The target is a thioredoxin domain-containing protein from Bacillales: MQAPQFQLKEMSSGVEWSLEQLKGKPVLLTFWASWCPDSSADLVQKNRFYEQMNVDSPLQFVTINVTGRERREEDPEMYVENNNYRFPVLQDEGVDTYRRYKCEGVPSTFIIDEQGDIVAQYGDKASFIDIMQSLQKVNSI

The starting binder is an antibody Fv: VH: EVTLKESGPALVKPTQTLTLTCTFSGFSTTDFVFLMGWIRQPPGKALEWLANINYNDRKDYNPSLKNRLTISKDTSKNQVVLTMTNMDPVDTATYYCARLILGIPDVWGQGTMVTVSS VL: DIQMTQSPSSLSASVGDRVTITCLASEDIDDELAWYQQKPGKAPKLLIYAADDLHSGVPSRFSGSGSGTDYTLTISSLQPEDFATYYCQQYHALPYTFGGGTKVEIK

The two are predicted to dock like this:
Amino acid sequence: MQAPQFQLKEMSSGVEWSLEQLKGKPVLLTFWASWCPDSSADLVQKNRFYEQMNVDSPLQFVTINVTGRERREEDPEMYVENNNYRFPVLQDEGVDTYRRYKCEGVPSTFIIDEQGDIVAQYGDKASFIDIMQSLQKVNSI
Amino acid sequence: EVTLKESGPALVKPTQTLTLTCTFSGFSTTDFVFLMGWIRQPPGKALEWLANINYNDRKDYNPSLKNRLTISKDTSKNQVVLTMTNMDPVDTATYYCARLILGIPDVWGQGTMVTVSS
Amino acid sequence: DIQMTQSPSSLSASVGDRVTITCLASEDIDDELAWYQQKPGKAPKLLIYAADDLHSGVPSRFSGSGSGTDYTLTISSLQPEDFATYYCQQYHALPYTFGGGTKVEIK
Repeated sequence: MQAPQFQLKEMSSGVEWSLEQLKGKPVLLTFWASWCPDSSADLVQKNRFYEQMNVDSPLQFVTINVTGRERREEDPEMYVENNNYRFPVLQDEGVDTYRRYKCEGVPSTFIIDEQGDIVAQYGDKASFIDIMQSLQKVNSI
Repeated sequence: EVTLKESGPALVKPTQTLTLTCTFSGFSTTDFVFLMGWIRQPPGKALEWLANINYNDRKDYNPSLKNRLTISKDTSKNQVVLTMTNMDPVDTATYYCARLILGIPDVWGQGTMVTVSS
Repeated sequence: DIQMTQSPSSLSASVGDRVTITCLASEDIDDELAWYQQKPGKAPKLLIYAADDLHSGVPSRFSGSGSGTDYTLTISSLQPEDFATYYCQQYHALPYTFGGGTKVEIK
């Protein structure tokens, strides 16, 4: 199933990112909200993985803050700064991308292959190791 | 399915160099999440991490065994190799290769017992 | 190096018992702790990571808890296949280190 397209602004730079520009590379996509305890627990593990990734990695590690589920506009930026997260953060247009991906809550994780197809998806109860194991299967060069 | 298998000598004399090979399948040395390592366990004792190597050829060694260990990988053979110099009877142990995720050995080989004795 | 102190070193229990094993780290390891089960002649098997996240395929009678330096593995109702040696491991900092193990024996 083809992953829904998006074109969203990156929080720190304001530069627009699109899924089409990422085509040809595997994508690990995470939807999150700053107030959610499950999102926070998930992002800690994913940030550690991101920091261990090499700059030459073909994997596109991307997150989407679900702005339409935030309490205050400034909360996501403060949250990212307070936790010293270094991964890319794209800002949803309210809940538009969240709904098009048919997320049932946060965190939601999608693995998108080089052809732009969703090959795995996980809800808020997913094991981090299972997600990483599925990710290894997508990276067959 | 990821599989790992250790191979090497069962008996080594003191001062000799041990070479162990881990042959794996189900993933590649060029996968961006590739991380493999070696862990040993003396009979009846705790596990001890020895070394690991990632896809980008970054190597980490247990500092207690520094200068005795060398880890390498061979992309064409799907192998990771551990070399340990100046073997001593205290190095008698089962040696495991493992696949790691963020420092967690989630897949282990069957292990190979190495005895260091005159 | 981060030392992991595991207790008890051994225990005897009956099928159906609740078993608790503790692991103390010499410094804060930020929940970066894993638990393994090892049966004689076999490689260790991952049970729990991130202190309390159950690995896929592991029975729900196993649970982990704790934070900071103090961590606990609990088996809520011991089964015959649970007689084994259990190890904790920190992956917070290199070198990765393991606890001394806890042997769970049939009473």

The site spans helical residues around Phe49 and from Phe128 to Gln136, plus loop residues such as Pro58 and Leu59. Binder residues are marked HC (heavy chain) or LC (light chain), and all others belong to the target. Numbering is sequential along each chain. Every structure and effect on binding described here is computed, not measured.

## Design 1: HC Asp31

Problem: What does asparagine in place of HC Asp31 do?

Solution: Predicted affinity increases, and this design becomes the running best. The aspartate, in CDR-H1, only grazes Gln136 and Asn139. Asparagine rests against Gln136 and hydrogen bonds to the backbone of Leu135, Gln136 and Val138. The likely reason is that its amide can donate hydrogen bonds to backbone carbonyls, which a charged carboxylate cannot.

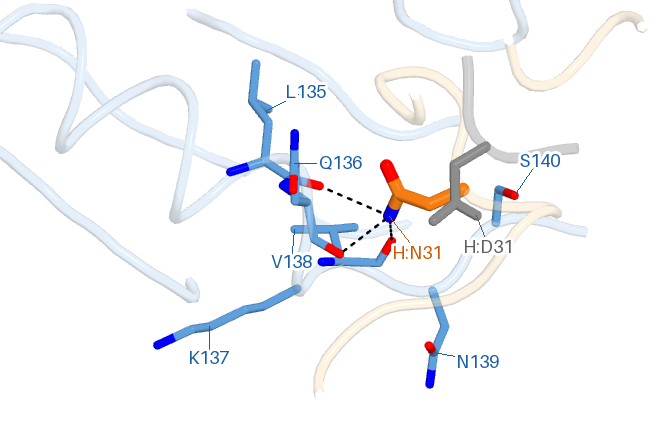
Asparagine (orange) in place of HC Asp31 (gray), with target residues Leu135 to Ser140 in blue. In every panel, a dashed line is a polar contact in that particular model; a bond that most other predictions lack is treated as absent in the text.

## Design 2: HC Phe32

Problem: How does isoleucine fare in place of HC Phe32?

Solution: The modelled interaction gets weaker. The CDR-H1 phenylalanine lies against Pro26, Pro58, Leu59, Leu135 and Ser140, a mostly nonpolar patch. Isoleucine reaches only Pro58 and Leu59, so being hydrophobic is apparently not enough.

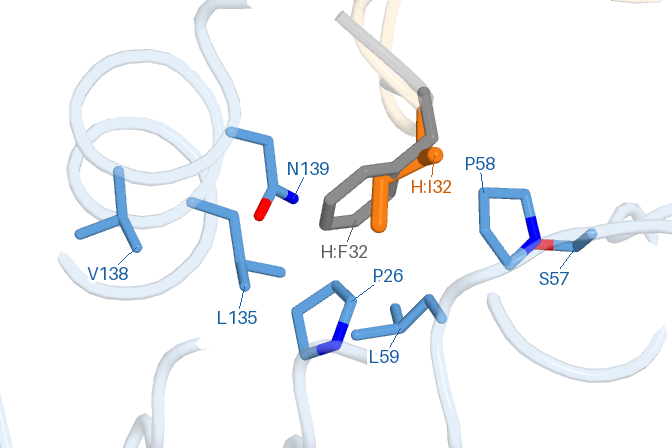
Isoleucine in place of HC Phe32, with target Pro26, Pro58, Leu59 and Leu135.

## Design 3: HC Phe32

Problem: What about proline in place of HC Phe32?

Solution: Predicted affinity is about the same, and phenylalanine stays. Proline also touches only Pro58 and Leu59, while HC Leu102 gains contact with Gln52. The contacts at position 32 do not explain why proline does better than isoleucine, though its rigid backbone might compensate by steadying the loop.

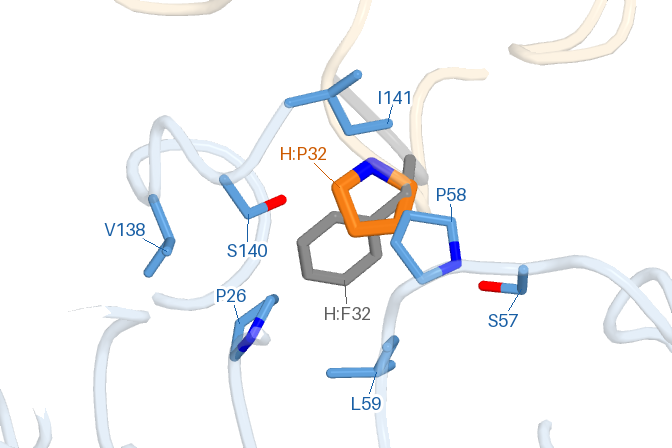
Proline in place of HC Phe32, with target Pro26, Pro58 and Leu59.

## Design 4: HC Phe32

Problem: What follows from arginine in place of HC Phe32?

Solution: Predicted affinity decreases sharply. The binder can no longer be placed reliably on the target, so there are no new contacts to interpret. Burying a charge among the nonpolar residues that surround the phenylalanine is probably costly.

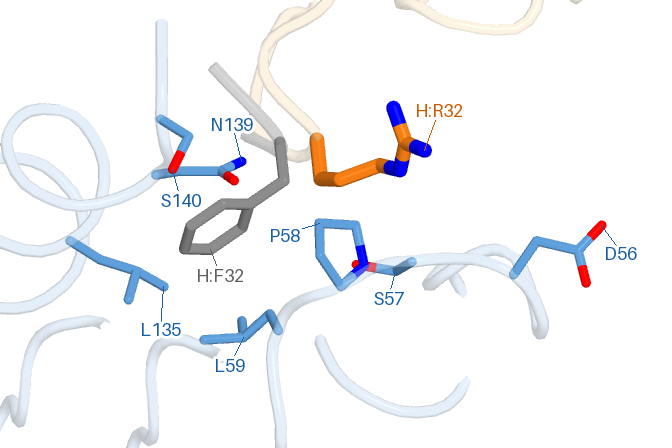
Arginine in place of HC Phe32, with target Pro58, Leu59 and Leu135.

## Design 5: HC Phe32

Problem: How does leucine in place of HC Phe32 compare with the running best?

Solution: It gives a weaker modelled interaction. Like isoleucine, it keeps Pro58 and Leu59 but loses Pro26, Leu135 and Ser140. Hydrogen bonds also disappear from HC Asn31 to Val138, HC Asn56 to Asp56 and HC Arg99 to Gln136, suggesting that the disturbance spreads.

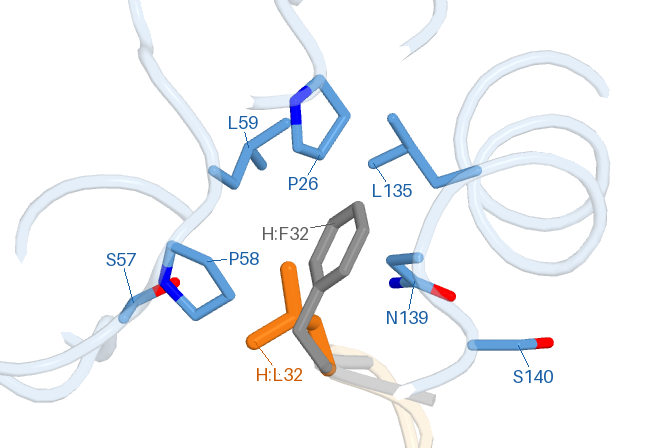
Leucine in place of HC Phe32, with target Pro26, Pro58, Leu59 and Leu135.

## Design 6: LC Asp30

Problem: What is the effect of glutamate in place of LC Asp30?

Solution: The modelled interaction is essentially unchanged, so aspartate stays. Either acid at this CDR-L1 position forms a salt bridge with Arg48, although the glutamate design lacks the backbone hydrogen bond to it. The exact length of the acid seems to matter little.

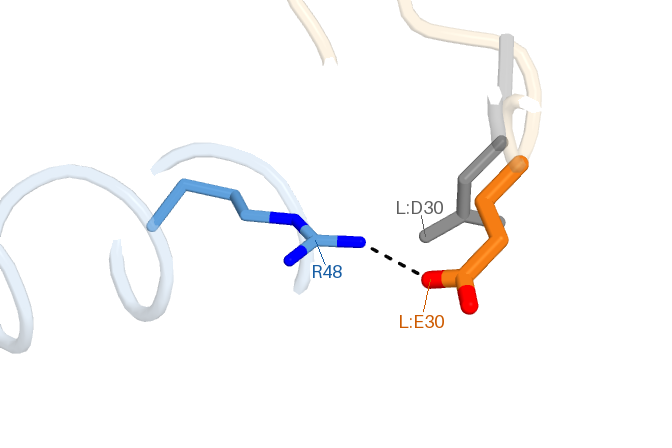
Glutamate in place of LC Asp30, with target Arg48.

## Design 7: HC Tyr55

Problem: What happens with glutamine in place of HC Tyr55?

Solution: Predicted affinity decreases. The CDR-H2 tyrosine leans on target Asn54 and hydrogen bonds to Asp56, whereas glutamine only brushes Gln52 and Asn54. CDR-H1 also loses contacts with Val138 and Ser140. A new hydrogen bond from HC Asn56 to target Asn54 apparently cannot make up for the ring's reach and surface.

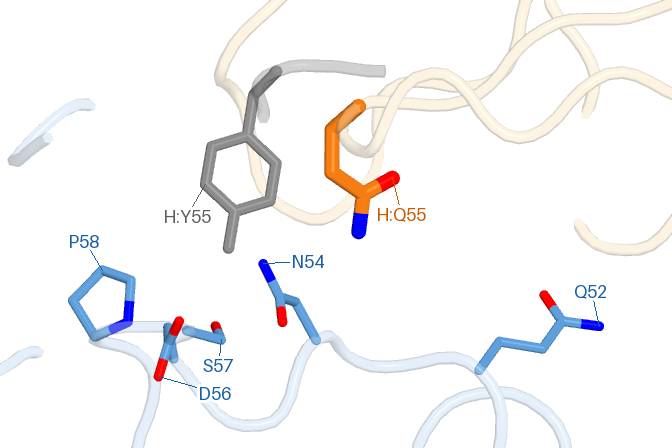
Glutamine in place of HC Tyr55, with target Gln52, Asn54 and Asp56.

## Design 8: HC Phe32

Problem: How does asparagine do in place of HC Phe32?

Solution: The modelled interaction weakens. Asparagine hydrogen bonds to Ser57 and still meets Leu59, but gives up the ring's other contacts. A small polar group seems a poor match for this largely nonpolar patch.

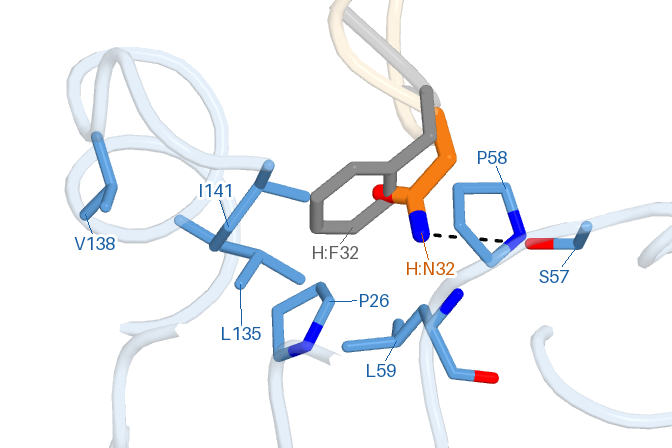
Asparagine in place of HC Phe32, with target Ser57, Pro58 and Leu59.

## Design 9: HC Phe32 and LC Asp30

Problem: What results from tyrosine in place of HC Phe32 together with glutamate in place of LC Asp30?

Solution: Predicted affinity decreases, and neither replacement is kept. Tyrosine covers much the same patch as phenylalanine, trading Ser140 for Asn139, while HC Thr30 loses its backbone hydrogen bond to Ser140. Glutamate again keeps only the salt bridge with Arg48. Because glutamate alone is neutral in design 6, tyrosine is the likelier cause, perhaps because its hydroxyl is hard to accommodate.

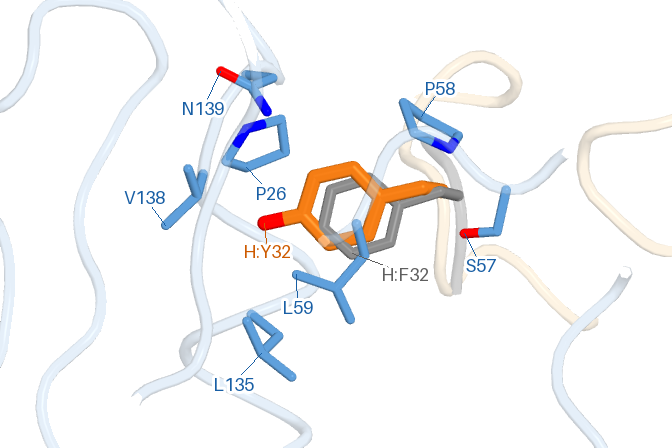
Tyrosine in place of HC Phe32, with target Pro26, Pro58, Leu59, Leu135 and Asn139.

## Design 10: HC Asn56 and HC Arg99

Problem: What do alanine in place of HC Asn56 and serine in place of HC Arg99 do together?

Solution: The modelled interaction gets stronger, and both join HC Asn31 in the running best. The CDR-H2 asparagine's hydrogen bond to Asp56 and the CDR-H3 arginine's to Gln136 are gone, and the smaller residues hardly reach the target. Backbone hydrogen bonds from HC Thr30 and LC Asp30 are lost too.

In exchange, HC Phe27 settles against Gln136, HC Asn54 hydrogen bonds to target Asn54, and HC Tyr55 bonds to the backbone of Ser57. Smaller side chains may let their neighbours fit better, but neither replacement can be credited alone.

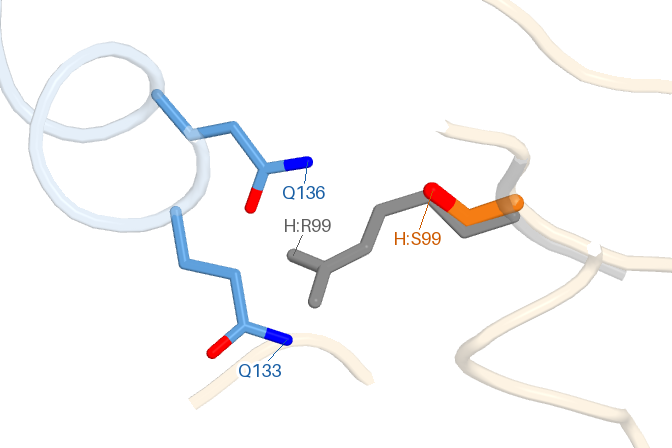
Serine in place of HC Arg99, with target Gln133 and Gln136.

## Design 11: HC Leu102

Problem: How does lysine fare in place of HC Leu102?

Solution: The modelled interaction becomes far weaker, and no trustworthy bound arrangement emerges. The CDR-H3 leucine nestles against Arg48, Phe49 and Phe128. Lysine would put a positive charge on a nonpolar surface beside a positive arginine, and both features are plausibly unfavorable.

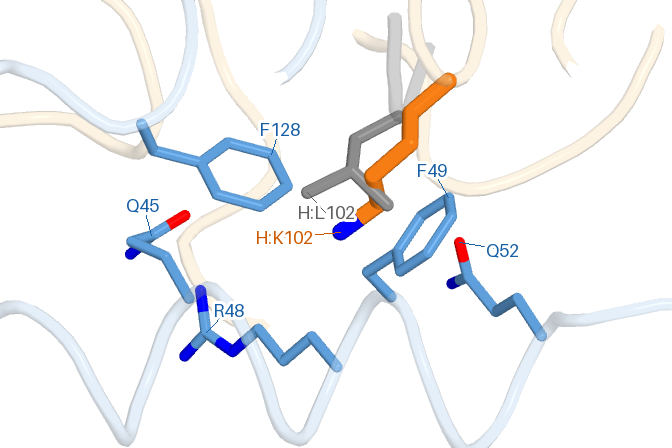
Lysine in place of HC Leu102, with target Arg48, Phe49 and Phe128.

## Design 12: HC Asp106

Problem: What does serine in place of HC Asp106 do?

Solution: Predicted affinity holds roughly steady, and aspartate stays. The CDR-H3 aspartate hydrogen bonds to Gln133, while serine merely skims Ile129 and Gln133. HC Tyr55 also loses its hydrogen bonds to Asp56 and Ser57, and LC Asp30 regains its backbone bond to Arg48. These changes may offset one another, or each may count for little.

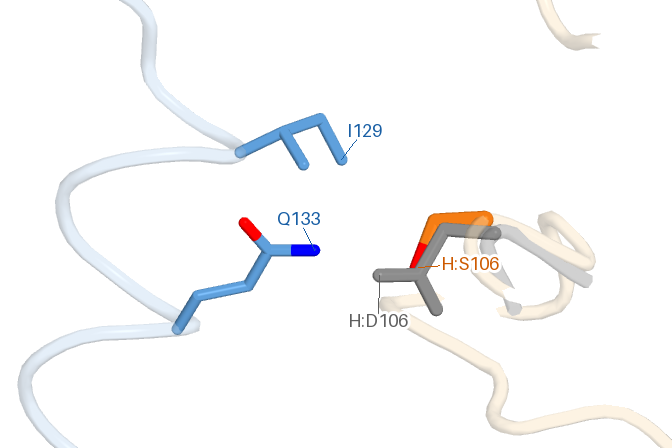
Serine in place of HC Asp106, with target Ile129 and Gln133.

## Design 13: HC Met36

Problem: What happens with alanine in place of HC Met36?

Solution: Predicted affinity increases, making this the running best. Neither residue at this CDR-H1 position makes lasting contact with the target, and the only gain is the backbone hydrogen bond from LC Asp30 to Arg48. That bond also returns in design 12, so the contacts offer no clear explanation. An indirect effect on loop packing is possible.

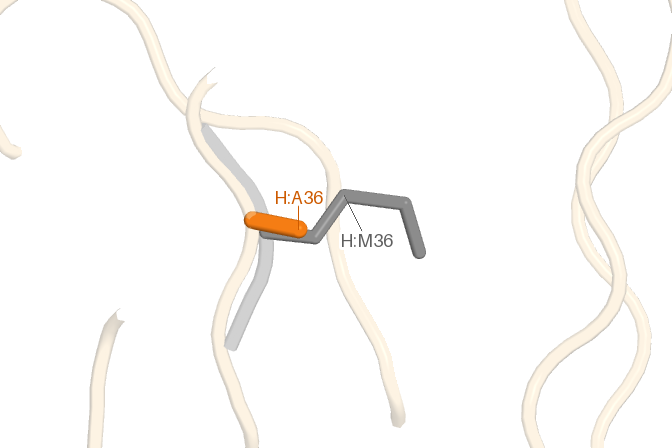
Alanine in place of HC Met36, with no target residue near enough to show.

## Design 14: HC Ile101 and LC Tyr49

Problem: What comes of leucine in place of HC Ile101 together with asparagine in place of LC Tyr49?

Solution: The modelled interaction gets weaker, and the running best stands. In CDR-H3, leucine keeps isoleucine's contacts with Ile129 and Met132 and adds Gln133. The framework tyrosine lies against Phe128 and Ile129, hydrogen bonding to their backbone and to Ser127. Asparagine retains only the Ile129 packing and bonds to Gln45, while LC Asp53 picks up the Phe128 backbone. Losing the tyrosine's network is a plausible cause, but neither replacement is tested alone.

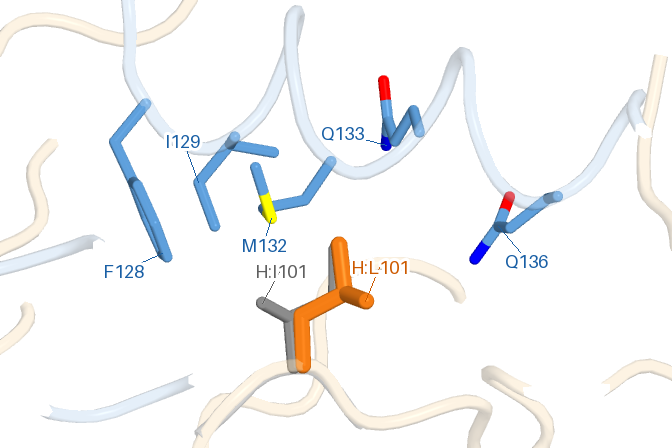
Leucine in place of HC Ile101, with target Ile129, Met132 and Gln133.

## What the predictions favor

Design 13 is the best overall, with predicted affinity far above that of the start. It carries HC Asn31, HC Ala36, HC Ala56 and HC Ser99: VH: EVTLKESGPALVKPTQTLTLTCTFSGFSTTNFVFLAGWIRQPPGKALEWLANINYADRKDYNPSLKNRLTISKDTSKNQVVLTMTNMDPVDTATYYCASLILGIPDVWGQGTMVTVSS VL: DIQMTQSPSSLSASVGDRVTITCLASEDIDDELAWYQQKPGKAPKLLIYAADDLHSGVPSRFSGSGSGTDYTLTISSLQPEDFATYYCQQYHALPYTFGGGTKVEIK

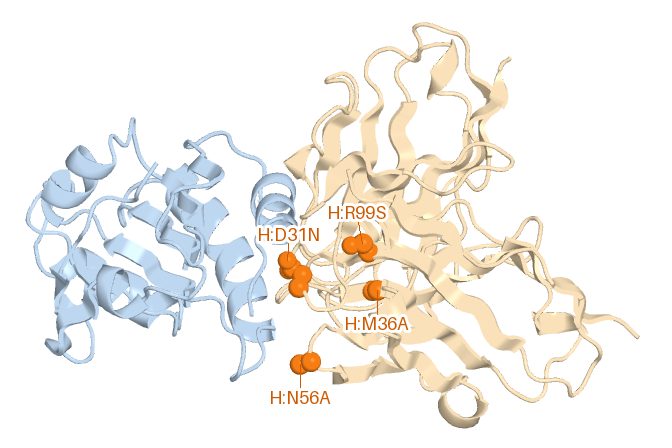
The final complex, with the target pale blue, the binder pale orange and side chains that differ from the start as orange spheres.

The predictions favor nonpolar side chains on the target's nonpolar patches: phenylalanine at HC 32 against Pro58, Leu59 and Leu135, and leucine at HC 102 against Phe49 and Phe128. Around these they favor a neutral hydrogen bond donor at HC 31, tyrosine at HC 55 and probably tyrosine at LC 49. LC Asp30 and LC Glu32 pair with Arg48, and either acid serves at LC 30. Small residues are preferred at HC 36 and, as a pair, at HC 56 and HC 99, while HC 106 tolerates serine.

The largest predicted losses come from arginine at HC 32 and lysine at HC 102, so positive charge is best kept away from both. Isoleucine, leucine, asparagine and probably tyrosine are also disfavored at HC 32, where proline is the only replacement tried that matches phenylalanine.